Side-chain replacements in a nanobody against a Pyrobaculum carrier domain-containing protein

The surface covered by the nanobody, on a carrier domain-containing protein from Pyrobaculum, consisted of a helical stretch, neighboring strands and a few loop residues. Every binding outcome below is a prediction drawn from a modeled interface, and neither structures nor affinities were measured.

Target sequence: MSVDIRVLAKLVASKVGEEPVDLDKILESIGVEMSWIDKITLVQNMEDIEAVYHAVSGKILIRRINH

Starting nanobody (VHH): QVQLVESGGGVVQPGRSLRLSCAASGFTFRIQGEGWYRQAPGKQRELVASIDDRDGTTNYADSVKGRFTISRDNSKNTMYLQMNSLKPEDTAVYYCAKGAVDGSRILAYWGQGTQVTVSS

Structure prediction before any mutation:
Amino acid sequence: MSVDIRVLAKLVASKVGEEPVDLDKILESIGVEMSWIDKITLVQNMEDIEAVYHAVSGKILIRRINH
Amino acid sequence: QVQLVESGGGVVQPGRSLRLSCAASGFTFRIQGEGWYRQAPGKQRELVASIDDRDGTTNYADSVKGRFTISRDNSKNTMYLQMNSLKPEDTAVYYCAKGAVDGSRILAYWGQGTQVTVSS
Repeated sequence: MSVDIRVLAKLVASKVGEEPVDLDKILESIGVEMSWIDKITLVQNMEDIEAVYHAVSGKILIRRINH
Repeated sequence: QVQLVESGGGVVQPGRSLRLSCAASGFTFRIQGEGWYRQAPGKQRELVASIDDRDGTTNYADSVKGRFTISRDNSKNTMYLQMNSLKPEDTAVYYCAKGAVDGSRILAYWGQGTQVTVSS
């Protein structure tokens, strides 16, 4: 049985506050490895989350959007 | 206008092969990742194969490993999925996807899908 992306997205989103955080750090904390394109798909399944690419670090940063 | 167009789908018997193509046009952004997804009726869209454009690393779903090969030809701006030893379980609409960046913005693009049907 494959992992449900929607369930994973809810889990990851539950760990995100208003301050930007490194998506990779959250995934590491729950023991998940993902390819770049899979990370984009994951973020697209999150409600009320903004994702940005931080060019200097090469990281995807995510934060919860107010309202 | 950015477009991804899949082609190469069709109806084939089990054990046969198909090659899907994903032609890209209108891209001016740096591509970071590319991949093929599929969605069977009543199921979630799932990753089939992907390429990390920064280092060329490929990844495959366990269900297709050894049978499918993702590749690209940058001179033609086209990504491919070679599908060998097709099974009825591979029946789905196949979508290509690309993730790109524009400064700090993350952009995701999807094709319209191409139907692959494997049945006797």

Numbering runs sequentially along each chain and follows no antibody scheme. The target presented W36, I37, D38 and I40 from the helix, and A51, V52, Y53 and I60 from the strands. In the starting model, binder Q32 in CDR1 rested on target W36. From the binder framework, Y37 lay against target I37 and hydrogen-bonded to D38, and binder Q44 hydrogen-bonded to target D4. In CDR3, A97 met target I37, V101 met target W36 and Y53, S104 paired with the backbone of target Y53, and I106 sat between the target's helix and strands. Each variant was made from, and compared with, the best design so far, called the parent.

Against the parent, G103W/S104W was predicted to be worse. Binder G103 had only grazed target Y53, while S104 had formed a backbone hydrogen bond with it. The variant could not be placed reliably, so its contacts were unknown. Adjacent tryptophans may have crowded this part of CDR3, but neither was tested alone.

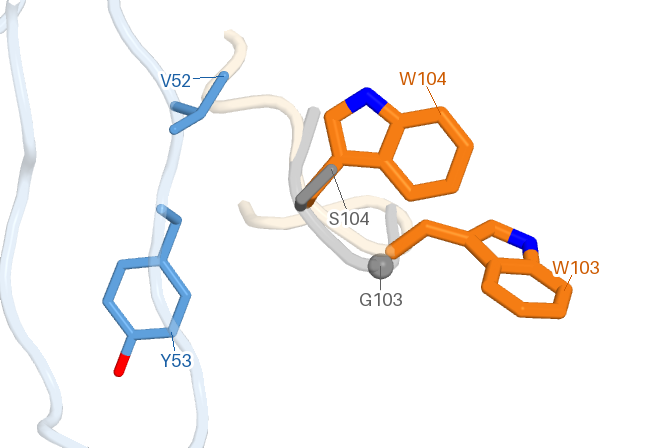
Binder G103W/S104W near target V52 and Y53, with old side chains in gray, new ones in orange and target residues in blue. The close-ups each come from a single predicted structure, whose polar contacts are dashed; only those that persist from model to model count as bonds in the text.

If S104G were made alone, the model indicated, binding would probably be compromised. No dependable pose showed whether the bond to target Y53 survived. Glycine retains the backbone groups for that bond, but next to binder G103 it may have made the loop too flexible.

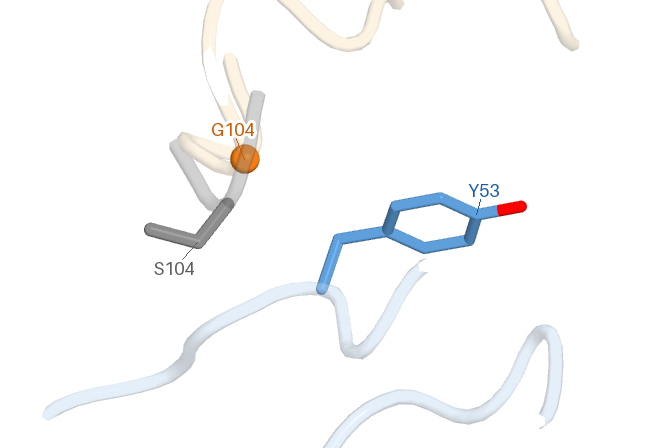
Binder S104G near target Y53, with the variant laid onto the parent's pose.

For the binder carrying K98F/G103D, predicted association was disfavored relative to the parent. Both CDR3 positions had been marginal, K98 near target I37 and G103 near target Y53. The replacements removed a positive charge, added a negative one and introduced a ring, and the uncertain pose did not reveal which mattered.

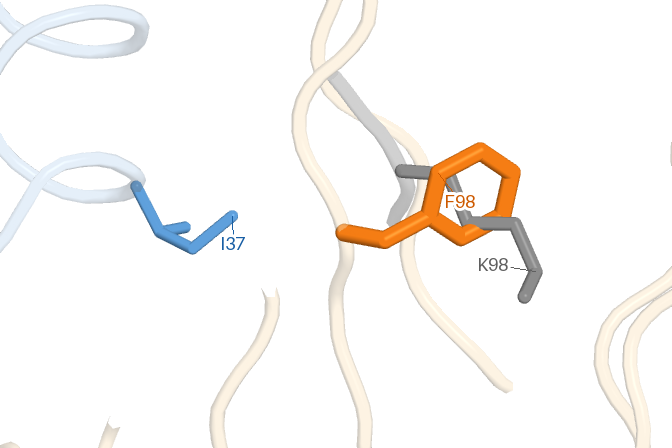
Binder K98F near target I37.

With Q32H/G99L, the binder was expected to hold the target less avidly. Binder Q32 had rested on target W36, and G99 in CDR3 had brushed target W36 and I37. Leucine might in principle fill space beside those hydrophobic residues, but no trustworthy arrangement emerged, and its effect could not be separated from the histidine's.

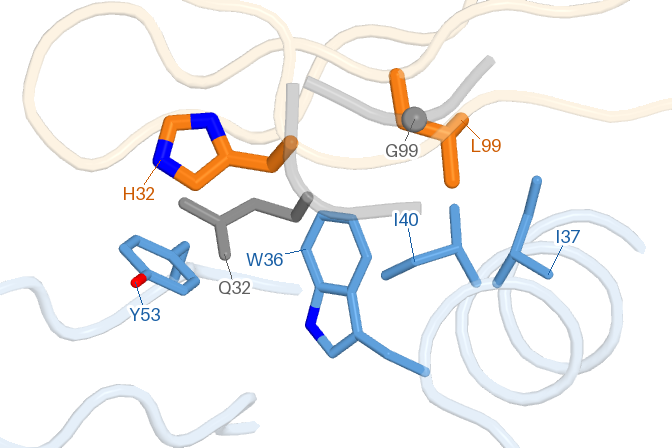
Binder Q32H/G99L with target W36, I37, I40 and Y53.

E34W came out worse than the parent in the calculation. This CDR1 glutamate had made only glancing contact with target I37. Tryptophan offered far more nonpolar surface, but the variant's placement was unresolved and the contacts did not explain the loss.

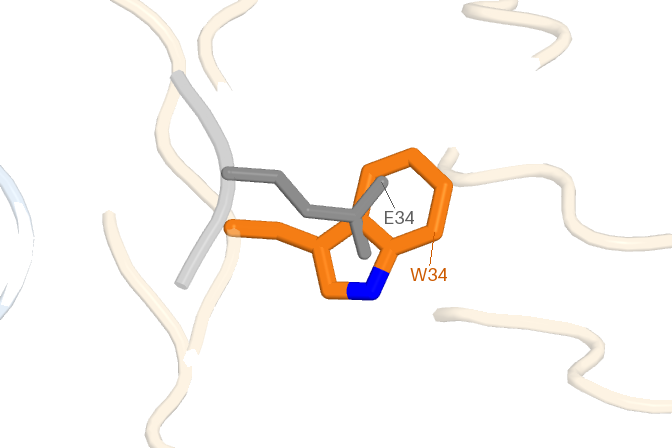
Binder E34W, with no target residue close enough to be drawn.

Making G33L/S50M would probably impair binding, according to the model. Binder G33 in CDR1 had skimmed target W36 and I37, and S50 in CDR2 had skimmed target S35 and I37. Both replacements added bulk near the start of the target helix, so crowding was plausible, though there was no reliable pose to confirm it.

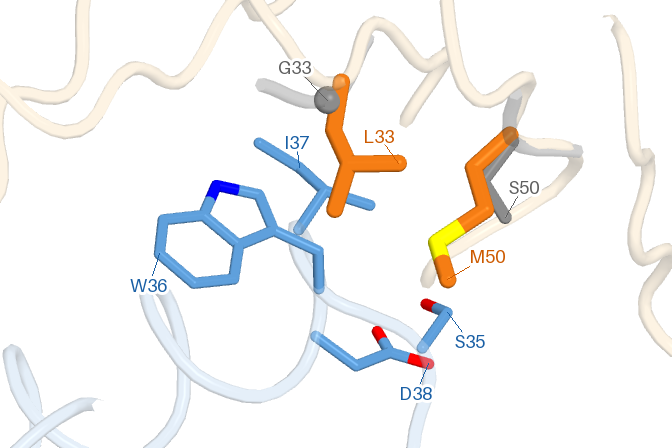
Binder G33L/S50M laid onto the parent's pose, with target S35, W36, I37 and D38.

For the S50G/S104I variant, computed association was on par with the parent, which was retained. Binder position 50 lost its small side chain near target S35 and I37, while position 104, the backbone partner of target Y53, gained a branched one. The pose was uncertain, and the replacements could have been individually neutral or could have canceled out.

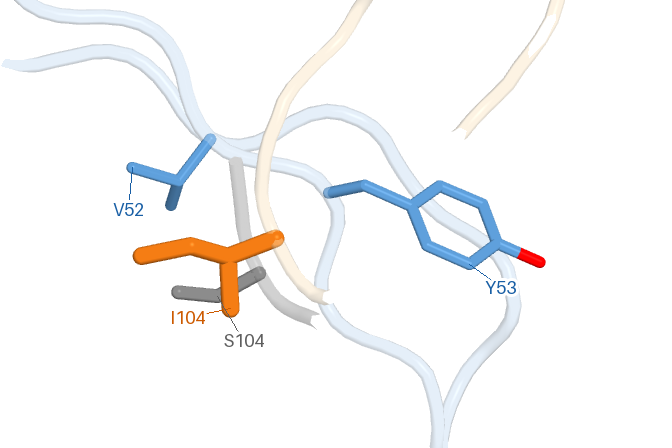
Binder S104I beside target V52 and Y53.

With Q32I/S50N, the nanobody was predicted to bind much as before, and the parent stayed. Binder I32 kept the contact with target W36 and also reached Y53, while binder N50 settled against target S35, which serine had hardly touched. The added contacts brought no net advantage.

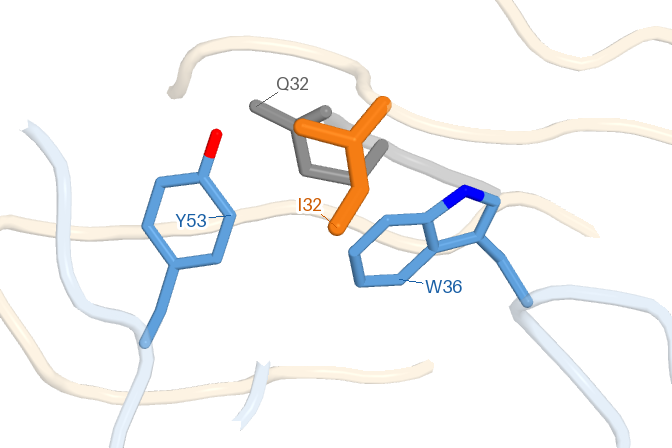
Binder Q32I with target W36 and Y53.

Compared with the parent, K98M/S104M was computed to be worse. Flexible, nonpolar methionines replaced the lysine at the edge of target I37 and the serine paired with target Y53. The model did not settle on a binding geometry, leaving the cause open.

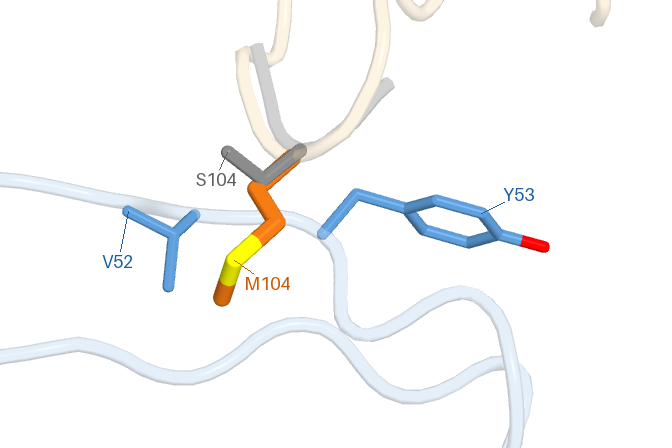
Binder S104M beside target V52 and Y53.

If G33Y were introduced, binding would be expected to suffer. The binder's glycine had lain just within reach of target W36 and I37, and the tyrosine variant had no credible pose. As a lone replacement, it suggested that the position either lacked room for a ring or needed a backbone shape that glycine adopts easily.

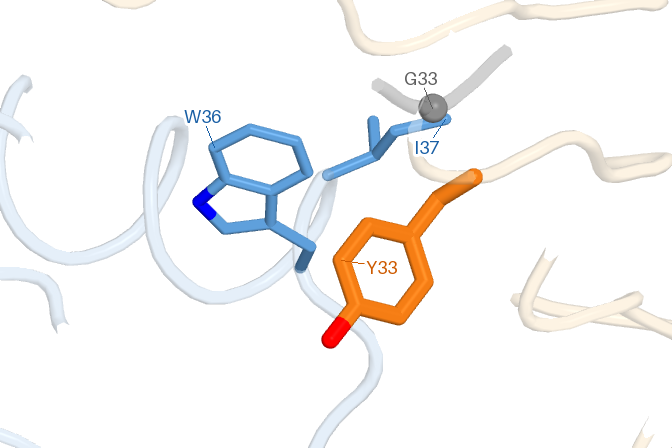
Binder G33Y near target W36 and I37.

For the binder carrying G33V, modeled association was less favorable than the parent's. Its position against target W36 and I37 was again undetermined. Valine is much smaller than tyrosine, so the difficulty seemed to extend beyond large rings, perhaps to the loss of glycine itself.

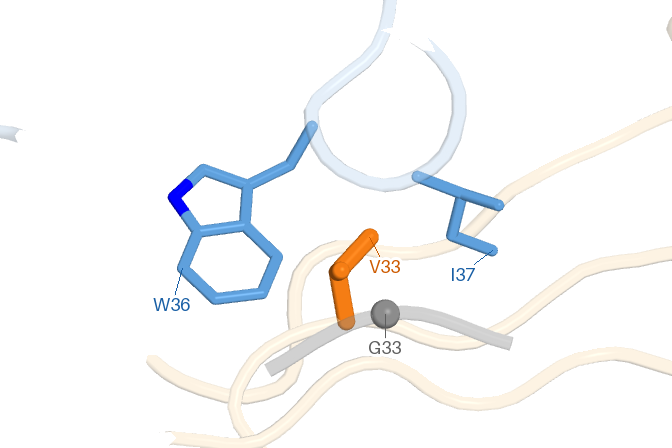
Binder G33V near target W36 and I37.

With Q32I alone, the binder was predicted to bind more avidly, and this variant became the parent. Glutamine had lain against target W36, whereas isoleucine touched both W36 and Y53. A branched hydrocarbon probably suited these aromatic rings better than a polar amide did. Since Q32I/S50N had been neutral, S50N appeared to have offset the benefit despite its contact with target S35.

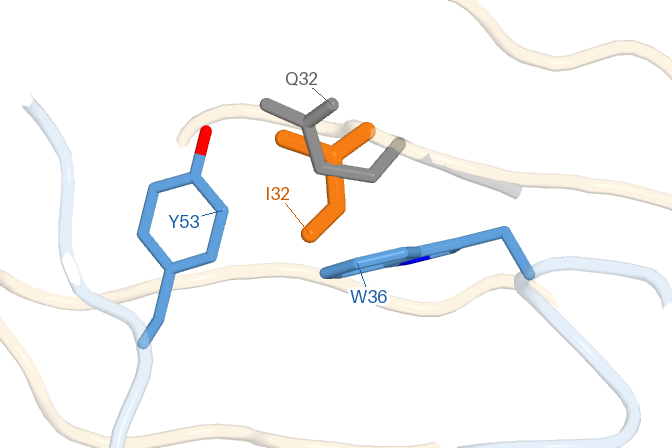
Binder Q32I, as a single replacement, with target W36 and Y53.

Against the new parent, G33I/G103Y was predicted to be worse. The binder's glycines had lightly touched the target, G33 at W36 and I37 and G103 at Y53, and the variant could not be positioned with confidence. The result matched earlier losses involving either glycine without apportioning this one.

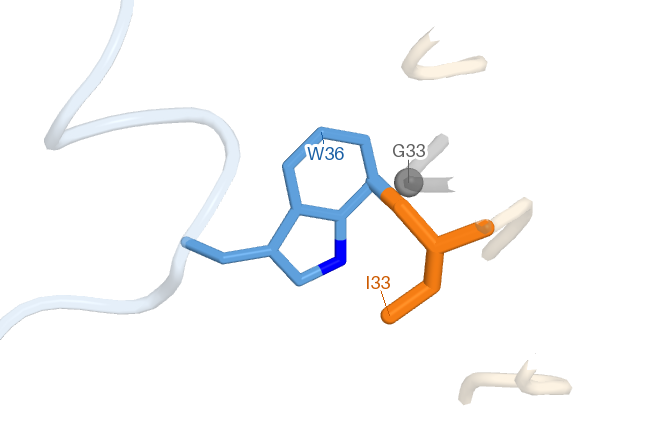
Binder G33I near target W36.

If S104R/I106L were made, the model indicated, binding would probably be greatly improved. Both were carried forward with Q32I as the new parent. Binder R104 kept the backbone hydrogen bond to target Y53 and added packing against V52. Binder L106 remained among target I40, A51, Y53 and I60 but gave up isoleucine's contact with V52. Farther away, binder D52 in CDR2 now lay against target W36 and hydrogen-bonded to it.

Arginine's long aliphatic stem may have covered target V52 while leucine fitted the hydrophobic patch differently, letting the nanobody shift so that CDR2 met the helix. Neither replacement was tested alone, so the credit belonged to the pair.

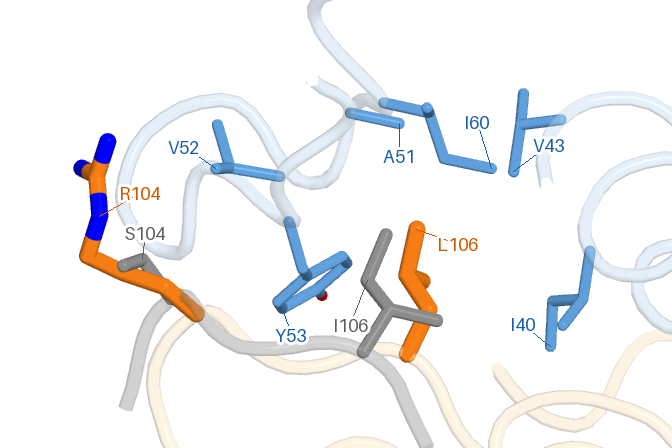
Binder S104R/I106L with target I40, V43, A51, V52, Y53 and I60.

For the I32A variant, predicted association was disfavored relative to the parent. In this parent, binder I32 leaned on target W36, and alanine still did so. Binder L106 gained contact with that tryptophan, but binder D52 lost both its hydrogen bond and its packing there. The larger isoleucine may have helped hold the ring where the aspartate could reach it.

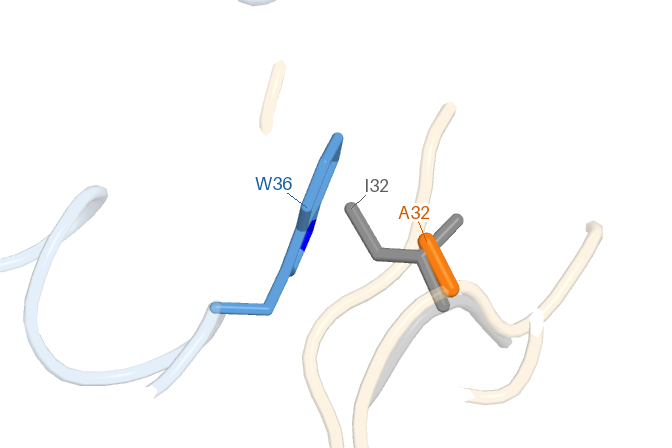
Binder I32A beside target W36.

With I32T, the binder was expected to bind far less avidly. Threonine stayed against target W36 and even hydrogen-bonded to it, yet binder D52 again lost its hold on that residue. Threonine is branched like isoleucine but smaller and polar, and its hydroxyl may have competed with the aspartate for the tryptophan. The new hydrogen bond was evidently a poor substitute.

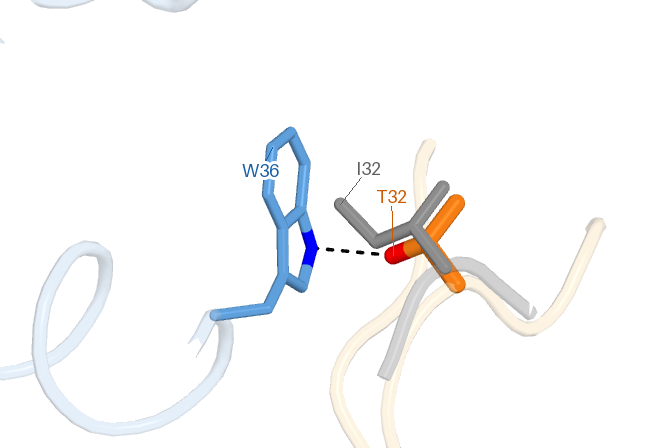
Binder I32T beside target W36.

Set against the parent, D52S was computed to be far worse. The binder's aspartate had both packed against and hydrogen-bonded to target W36, whereas serine made no lasting contact with the target. New packing of binder R54 on target G58 did not compensate. A carboxylate is a good acceptor for an indole NH, and the shorter, neutral serine probably could not take over that role.

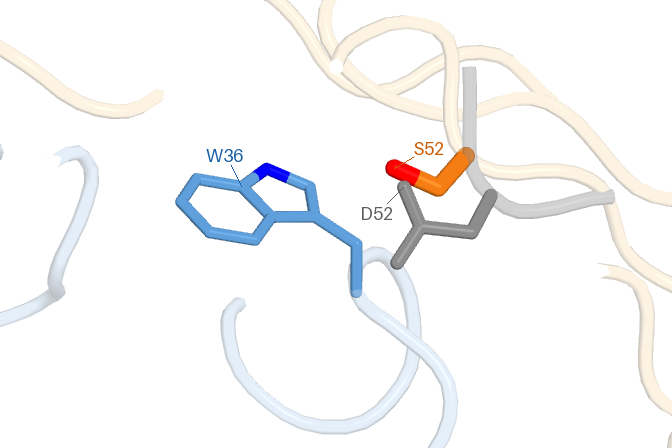
Binder D52S near target W36.

If R30K were made, predicted binding would be essentially untouched, so the parent was kept. Binder R30 in CDR1 had hydrogen-bonded to target Y53, while lysine found no steady partner on the target. That bond apparently contributed little, as is common for polar contacts that water can replace.

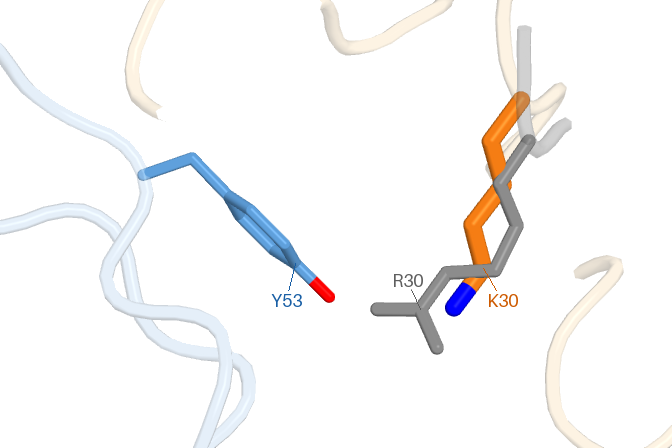
Binder R30K near target Y53.

The best design overall carried Q32I/S104R/I106L and was predicted to bind far better than the starting nanobody, with moderate confidence in its modeled interface.

Final sequence: QVQLVESGGGVVQPGRSLRLSCAASGFTFRIIGEGWYRQAPGKQRELVASIDDRDGTTNYADSVKGRFTISRDNSKNTMYLQMNSLKPEDTAVYYCAKGAVDGRRLLAYWGQGTQVTVSS

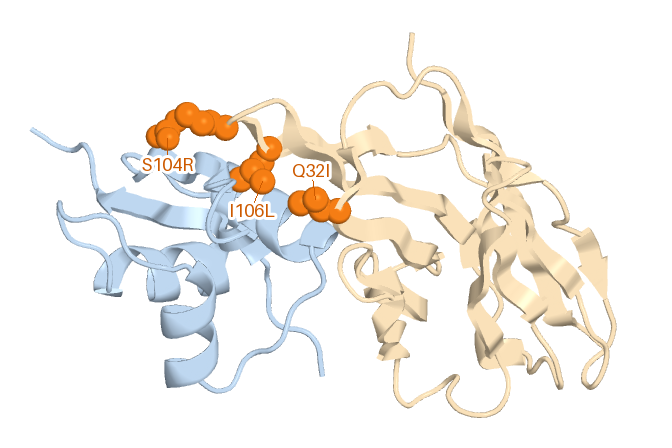
The final complex, with the target in pale blue, the binder in pale orange and the side chains changed by Q32I/S104R/I106L as orange spheres.

Taken together, the predictions favored a binder that engaged target W36 with both a sizable nonpolar side chain at position 32 and an aspartate at position 52. Every variant seen to lose that aspartate's contacts fared worse. Along the target strands, they favored binder R104 and L106 together, with arginine lying on target V52 and pairing with the backbone of Y53, and leucine covering target I40, A51, Y53 and I60. Binder Y37, A97 and W110 on target I37, V101 on target Y53, and R54 by target W36 and G58 completed the interface but were never varied. Binder position 30 accepted lysine as readily as arginine.

The predictions argued against alanine or threonine at binder position 32, serine at 52, tryptophan at 34, glycine at 104 and probably asparagine at 50. They also favored keeping binder G33 and, less certainly, G99 and G103, which were replaced only alongside other residues. On this target, light contact was a poor guide to where a bulky side chain could usefully go.